Mutational analysis of a minibinder against a Spo0A homolog

The target is a bacterial homolog of stage 0 sporulation protein A (Spo0A).

Target sequence: MAKNIRVLIVEDHDMARMGLSVVLGNHPNIEVVAMCADGQDGVDKALELIPDVVVMDIGLPTIDGIEATKRIKASNNKIKVLMYTSREDEDDIFDSFQAGADGYITKGATSEQTVSAVLAVSEGAGWLDPAIAKVVLTNIRRTNTNTERKGEINYKLGKNLYGLTEREMEVLALIVDGLTNPQIAEKLVITISTTKTHVHSILQKLYVNTRSKAISMAMKEGLV

The site is a largely helical surface with a hydrophobic centre, bordered by an exposed loop and several polar side chains. The starting design is a helical minibinder of 64 residues.

Starting sequence: MEEDLEFVVRELKRLAKEKGVSIDEVFDTPEGRPLKVLYQYYRAEVYGLEYVTREEAKRYVEEN

The predicted pose of the binder on its target:
């Protein structure tokens, strides 16, 4: 009963950070051992203090919370990470769990839900609410249904709908296949800088702001 | 809900076979981590439990 669950809070907004400290610190089994305002400091403190749970916002200066989570889990996977954020973008949710997040809770959660999530995650449970669970499941099902694409690039469709060049379509196909910018550069025998330029142009021409959204659109529209 | 749990279990077993590793090892891969959390969530929901820990999840998969 008297186990003291040690919690690190990583949140750059002063009021949110202090609010979490009060909510969690009022619980008899929870001790807030530190608070950080940026992602890199959060990683350093997590590895220094070895908390039981890190409450991690995504939108952080220096590195974001997804990258911070990845680094913490790569160094010590016994440290549990609960994402605590206002961000509900499907890619952020899925990427958080791939990085090693043990739970995902939005900032609209009640004090009771927040405490329950910390307690559950500290015991090795995964914590989701129903809407988040659906997003993750849908992402996995969509990925599996698209693993058998024909491998043909619809150059004419990409040009006609979005003004994509043949080269941009080739880069887009490799993006959809999951290649990183260095891997694309190697495969096409171009520089990483040139690859980044192509990726930027593709995002602008597709009217999306992330790589993941470009992948989703390209597959939905049959471009590649 | 039970269909979603069955899908998640099937995917975990598929990944374990594909990678040639145990379920516990799959849970720590980038591909398996989302499935682990979904398994814990859906199992808790299907059986009316508050939550399912990693050790409980591992034990049940190994026994079934």

Binder helix 3 lies across target F94, F97, L128, A133, V136, L137 and I140, while binder helix 1 meets the target helix bearing L137, I140, R141 and N144. Binder Q40, Y51 and R54 engage target residues E123 to G126. All structures and effects on binding reported here come from computation, not experiment. Each mutant is made from and compared with the reference, the best design so far, and mutations always refer to the binder.

Y51M is a poorer predicted binder than the starting design. In the reference, this loop tyrosine rests against target A120, E123 and A125 and forms a hydrogen bond with E123. The mutant cannot be placed reliably on the target, so its contacts are unknown. Methionine has neither the flat ring nor the hydroxyl, which suggests that flexible hydrophobic bulk is not enough at this partly polar edge.

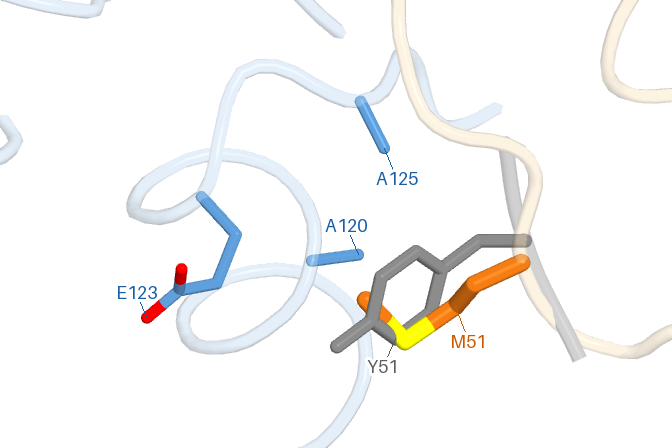
Y51M is shown beside target A120, E123 and A125, with the old side chain in gray, the new one in orange and target residues in blue. In every panel, a dashed line is a polar contact in that particular model; only those that persist from model to model count as bonds in the text.

F7Q/P34H/L35W scores far below the reference. Binder F7, on helix 1, originally covers target L137, I140 and R141. On helix 3, P34 fits against target F94, F97 and Q98, and L35 meets target I140. No dependable binding geometry emerges for the mutant. Two nonpolar residues become polar and a third becomes much larger, so any of the three changes could be responsible.

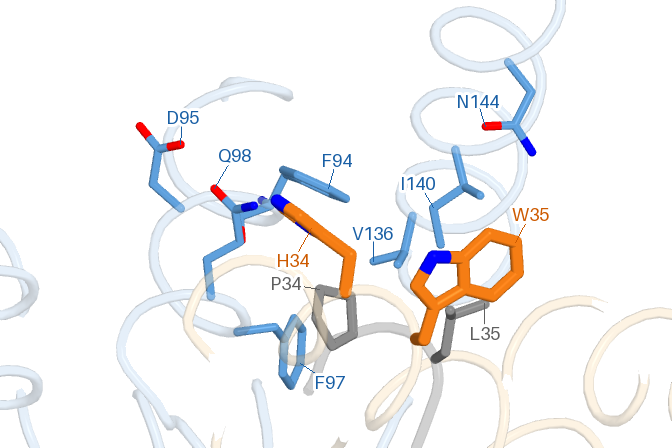
P34H and L35W are overlaid on the reference pose near target F94, F97, Q98 and I140.

P30T/R33F/T53Y comes out far behind in the prediction. Binder R33, on helix 3, forms a hydrogen bond with the backbone of target Q98 and lies against Q98 and G100, whereas the loop residues P30 and T53 only graze the target. Phenylalanine cannot donate that bond, making R33F a plausible cause, but the mutant's placement is uncertain and the mutations are not separated.

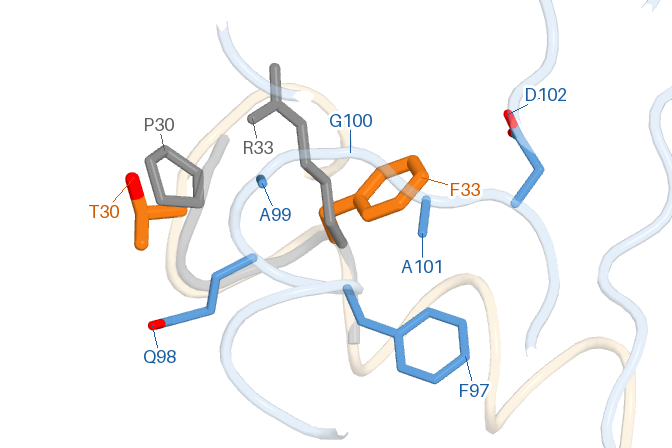
R33F and P30T are overlaid on the reference pose beside target residues F97 to D102.

The single mutation P34F is predicted to be damaging. The compact proline nestles against target F94, F97 and Q98, and the phenylalanine mutant has no well-defined pose. Although the patch is aromatic, an added ring may not fit where helix 3 approaches so closely. Losing proline could also alter the start of that helix.

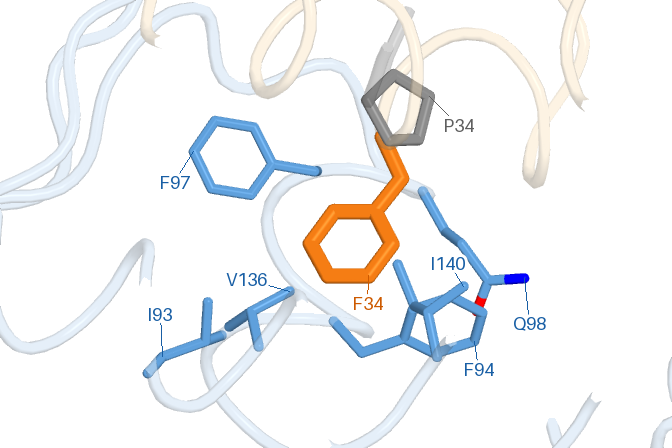
P34F is shown with target I93, F94, F97, Q98, V136 and I140.

L38F is predicted to be tolerated, scoring about level with the reference, and is not retained. From helix 3, the leucine contacts target A133, V136 and L137. Phenylalanine keeps A133 and L137 but loses V136, the binder shifts, and binder Y51 no longer rests on target E123. This nonpolar patch appears to accommodate a larger hydrophobic residue without benefiting from it.

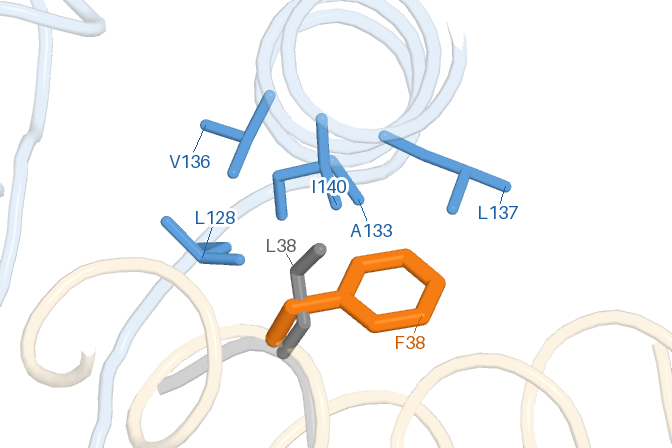
L38F is shown among target L128, A133, V136, L137 and I140.

Q40K/Y42F underperforms in silico. Both positions lie on helix 3, where Q40 forms hydrogen bonds with the backbone of target G124 and G126, and Y42 leans on target L137. The mutant's contacts cannot be assigned with confidence. A glutamine amide can both donate and accept hydrogen bonds, whereas lysine only donates and adds a charge, so it may suit the loop less well. A contribution from Y42F cannot be excluded here.

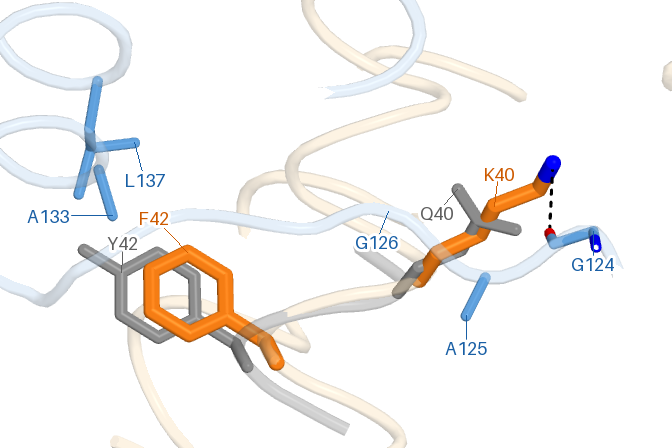
Q40K and Y42F are shown with target G124, A125, G126, A133 and L137.

With V52M, the design scores below the reference. This loop valine makes only glancing contact with target G124, A125 and G126, and the mutant yields no trustworthy pose, so contacts do not explain the loss. The branched valine may help shape the binder loop that presents Y51.

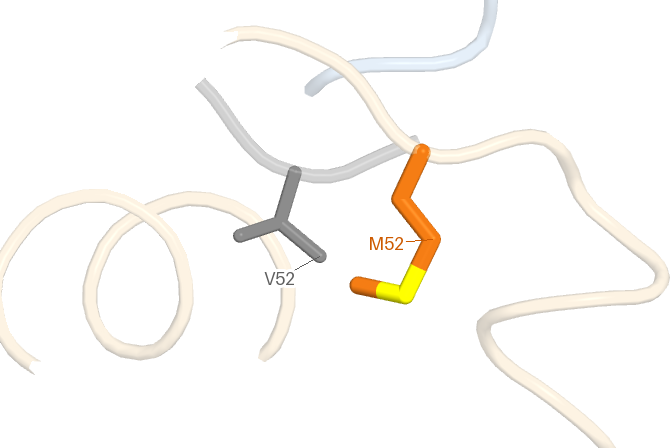
V52M is shown with no target residue close enough to be drawn.

L38S is a far poorer predicted binder. The mutation removes the side chain that covers target A133, V136 and L137, and no reliable complex is obtained. Serine is probably too small and polar for this patch. Together with the tolerance of phenylalanine, the result points to a need for hydrophobic bulk at position 38.

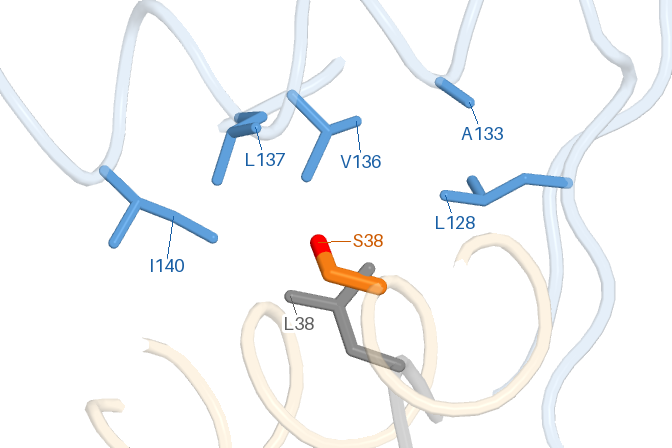
L38S is shown among target L128, A133, V136, L137 and I140.

L35A/R43Q/E45Q outperforms the starting design in silico by a wide margin and becomes the reference. All three positions are on helix 3. Where L35 sat against target I140, alanine only brushes it, and binder E11 now contacts I140. Binder Q40 loses its contact with target A125. Positions 43 and 45 have no persistent target contact before or after. A smaller residue at 35 may let helix 1 settle against the target, but removing two charges could also affect the binder itself, and no single mutation can be credited.

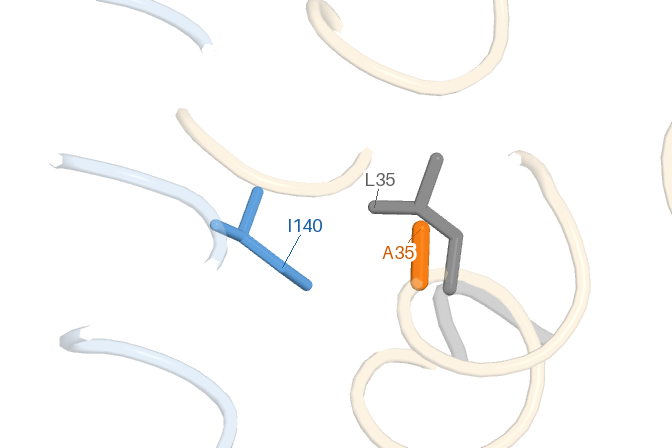
L35A is shown next to target I140.

Applied to this new reference, Q40K/Y42F comes out far behind in the prediction. Binder Q40 again starts with hydrogen bonds to the backbone of target G124 and G126, and Y42 with a contact to target L137, and again the mutant has no settled pose. The improved background does not rescue the pair.

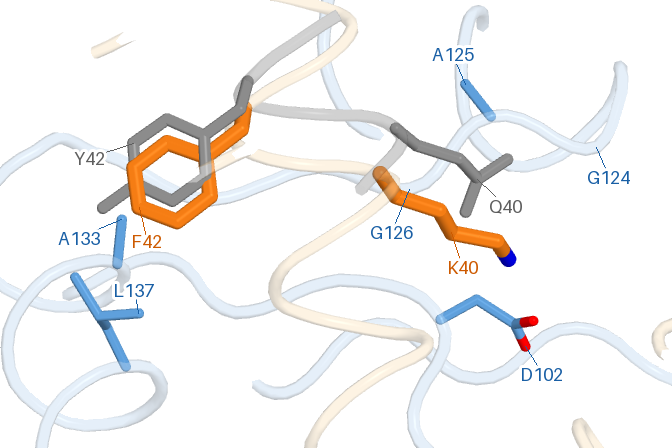
Q40K and Y42F are overlaid on the reference pose near target D102, G124, G126 and L137.

R14K/Y41F/T53M is predicted to be strongly damaging. Binder Y41, on helix 3, lies against target L128, D129 and A133, while R14 on helix 1 just reaches target N144, and T53 skims target E123 to A125. The mutant cannot be positioned with any certainty. Y41 is the most engaged of the three, and its hydroxyl may suit the polar surroundings of target D129, although the reference shows no hydrogen bond there and the cause remains open.

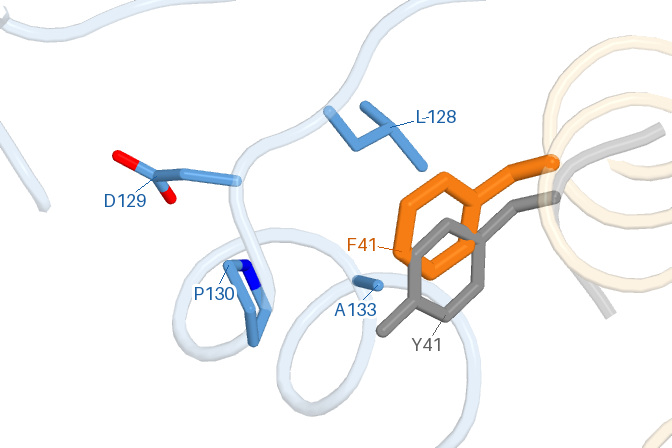
Y41F is shown with target L128, D129, P130 and A133.

F7H/A35V scores far below the reference. Binder F7 spans target L137, I140 and R141, but histidine retains only R141. Valine restores the contact of position 35 with target I140, binder K36 gains a salt bridge to target D102, and binder Q40 regains target A125. These gains evidently do not compensate. The smaller, more polar ring probably covers the hydrophobic ridge poorly, and renewed bulk at 35 may add to the cost.

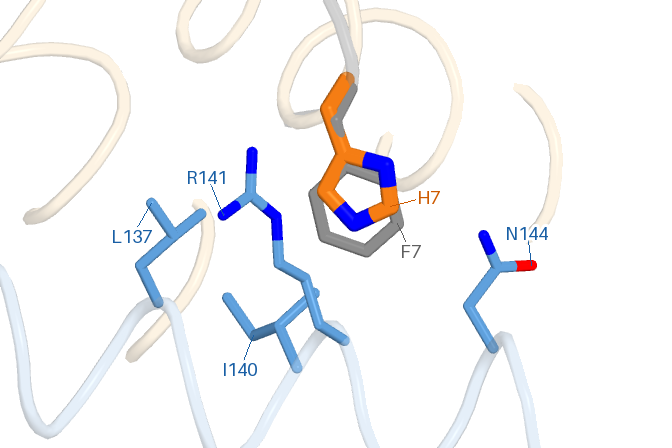
F7H is shown against target L137, I140, R141 and N144.

Y42F/K58L is a better predicted binder, and both mutations are carried forward. Phenylalanine contacts target L137 as tyrosine did, so the hydroxyl appears dispensable beside this nonpolar residue. Position 58, on helix 4, makes no lasting target contact in either form. The contacts do not reveal which mutation helps, but the result makes Q40K the likelier cause of the losses seen with Q40K/Y42F.

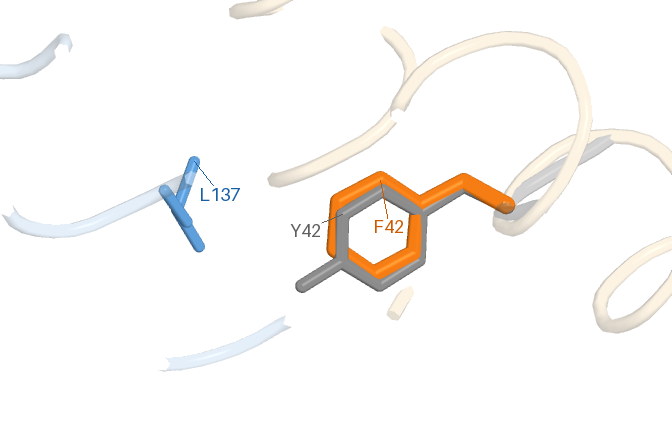
Y42F is shown beside target L137, with the previous binder overlaid on the new pose.

Y39V comes out ahead in the prediction and joins the reference. Neither residue at this helix 3 position steadily touches the target, and the only change noted elsewhere is that binder V37 loses contact with target G126. The interface therefore does not explain the gain, which may arise from how the binder's own helices fit together.

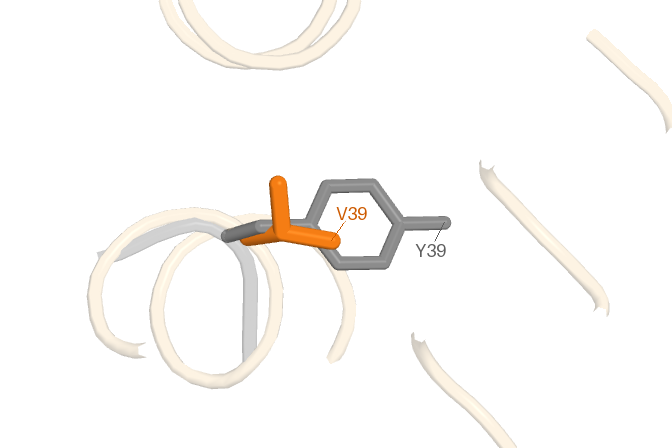
Y39V is shown with no target residue near enough to appear.

F7W/E11L/Q40S underperforms the reference in silico. Tryptophan keeps the contacts of F7 with target L137, I140 and R141 but not N144. Leucine at 11, also on helix 1, touches target I140 and N144 but cannot form the glutamate's hydrogen bond to N144. Serine at 40 scarcely reaches target G126, and the bonds to the loop backbone disappear. Elsewhere, binder R14 gains a hydrogen bond to target N144, binder K36 a salt bridge to target D102, and binder V37 a contact with target G126. The hydrogen bonds lost at 11 and 40 plausibly outweigh these additions, though the three mutations are not tested separately.

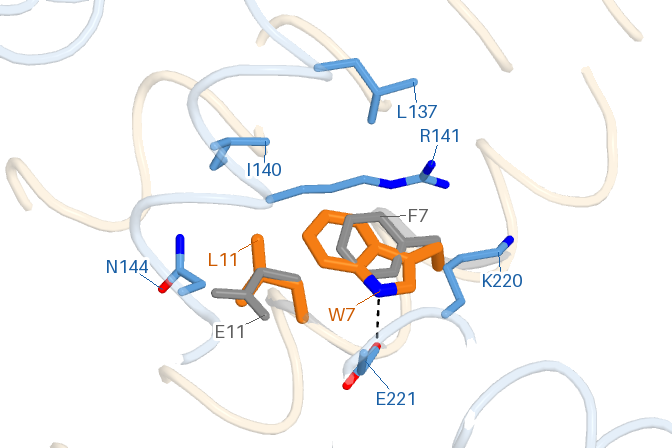
F7W and E11L are shown near target L137, I140, R141 and N144, with the previous binder overlaid on the new pose.

The best design overall is L35A/Y39V/Y42F/R43Q/E45Q/K58L. It is a far better predicted binder than the starting design, and its interface is modelled with confidence.

Final sequence: MEEDLEFVVRELKRLAKEKGVSIDEVFDTPEGRPAKVLVQYFQAQVYGLEYVTREEALRYVEEN

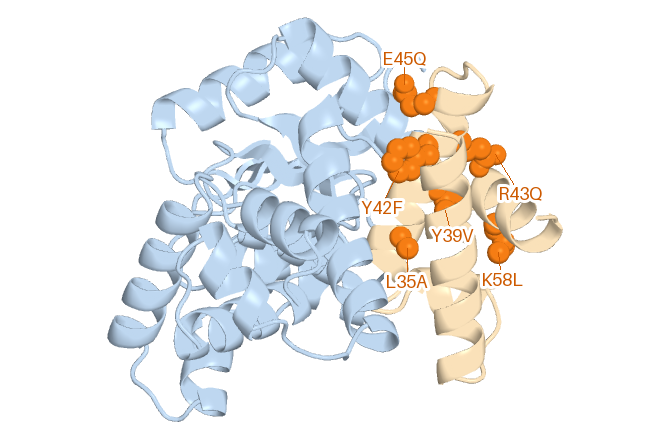
The final complex is shown with the target in pale blue, the binder in pale orange and the side chains that differ from the start as orange spheres.

For this target, the predictions favor a closely fitted hydrophobic centre with hydrogen bonds around its rim. The centre calls for a nonpolar ring at binder position 7 over target L137 and I140, a compact proline at 34 against target F94 and F97, and a sizeable hydrophobic residue at 38. Binder V37, Y41 and F42 complete that surface. At the rim, binder Q40 bonds to the backbone of target G124 and G126, binder R33 to that of target Q98 and A99, and the backbone of binder R54 to that of target G124. Binder Y51, E11 and D28 form hydrogen bonds with target E123, N144 and N77, respectively, and binder D4 forms a salt bridge with target R141.

The favored designs keep these anchors and change their neighbours, with smaller residues at binder positions 35 and 39. Single mutants argue against serine at 38, phenylalanine at 34, and methionine at 51 or 52. Combined mutants suggest, less firmly, avoiding polar residues at 7, bulk at 35, and replacement of R33, Q40 or Y41.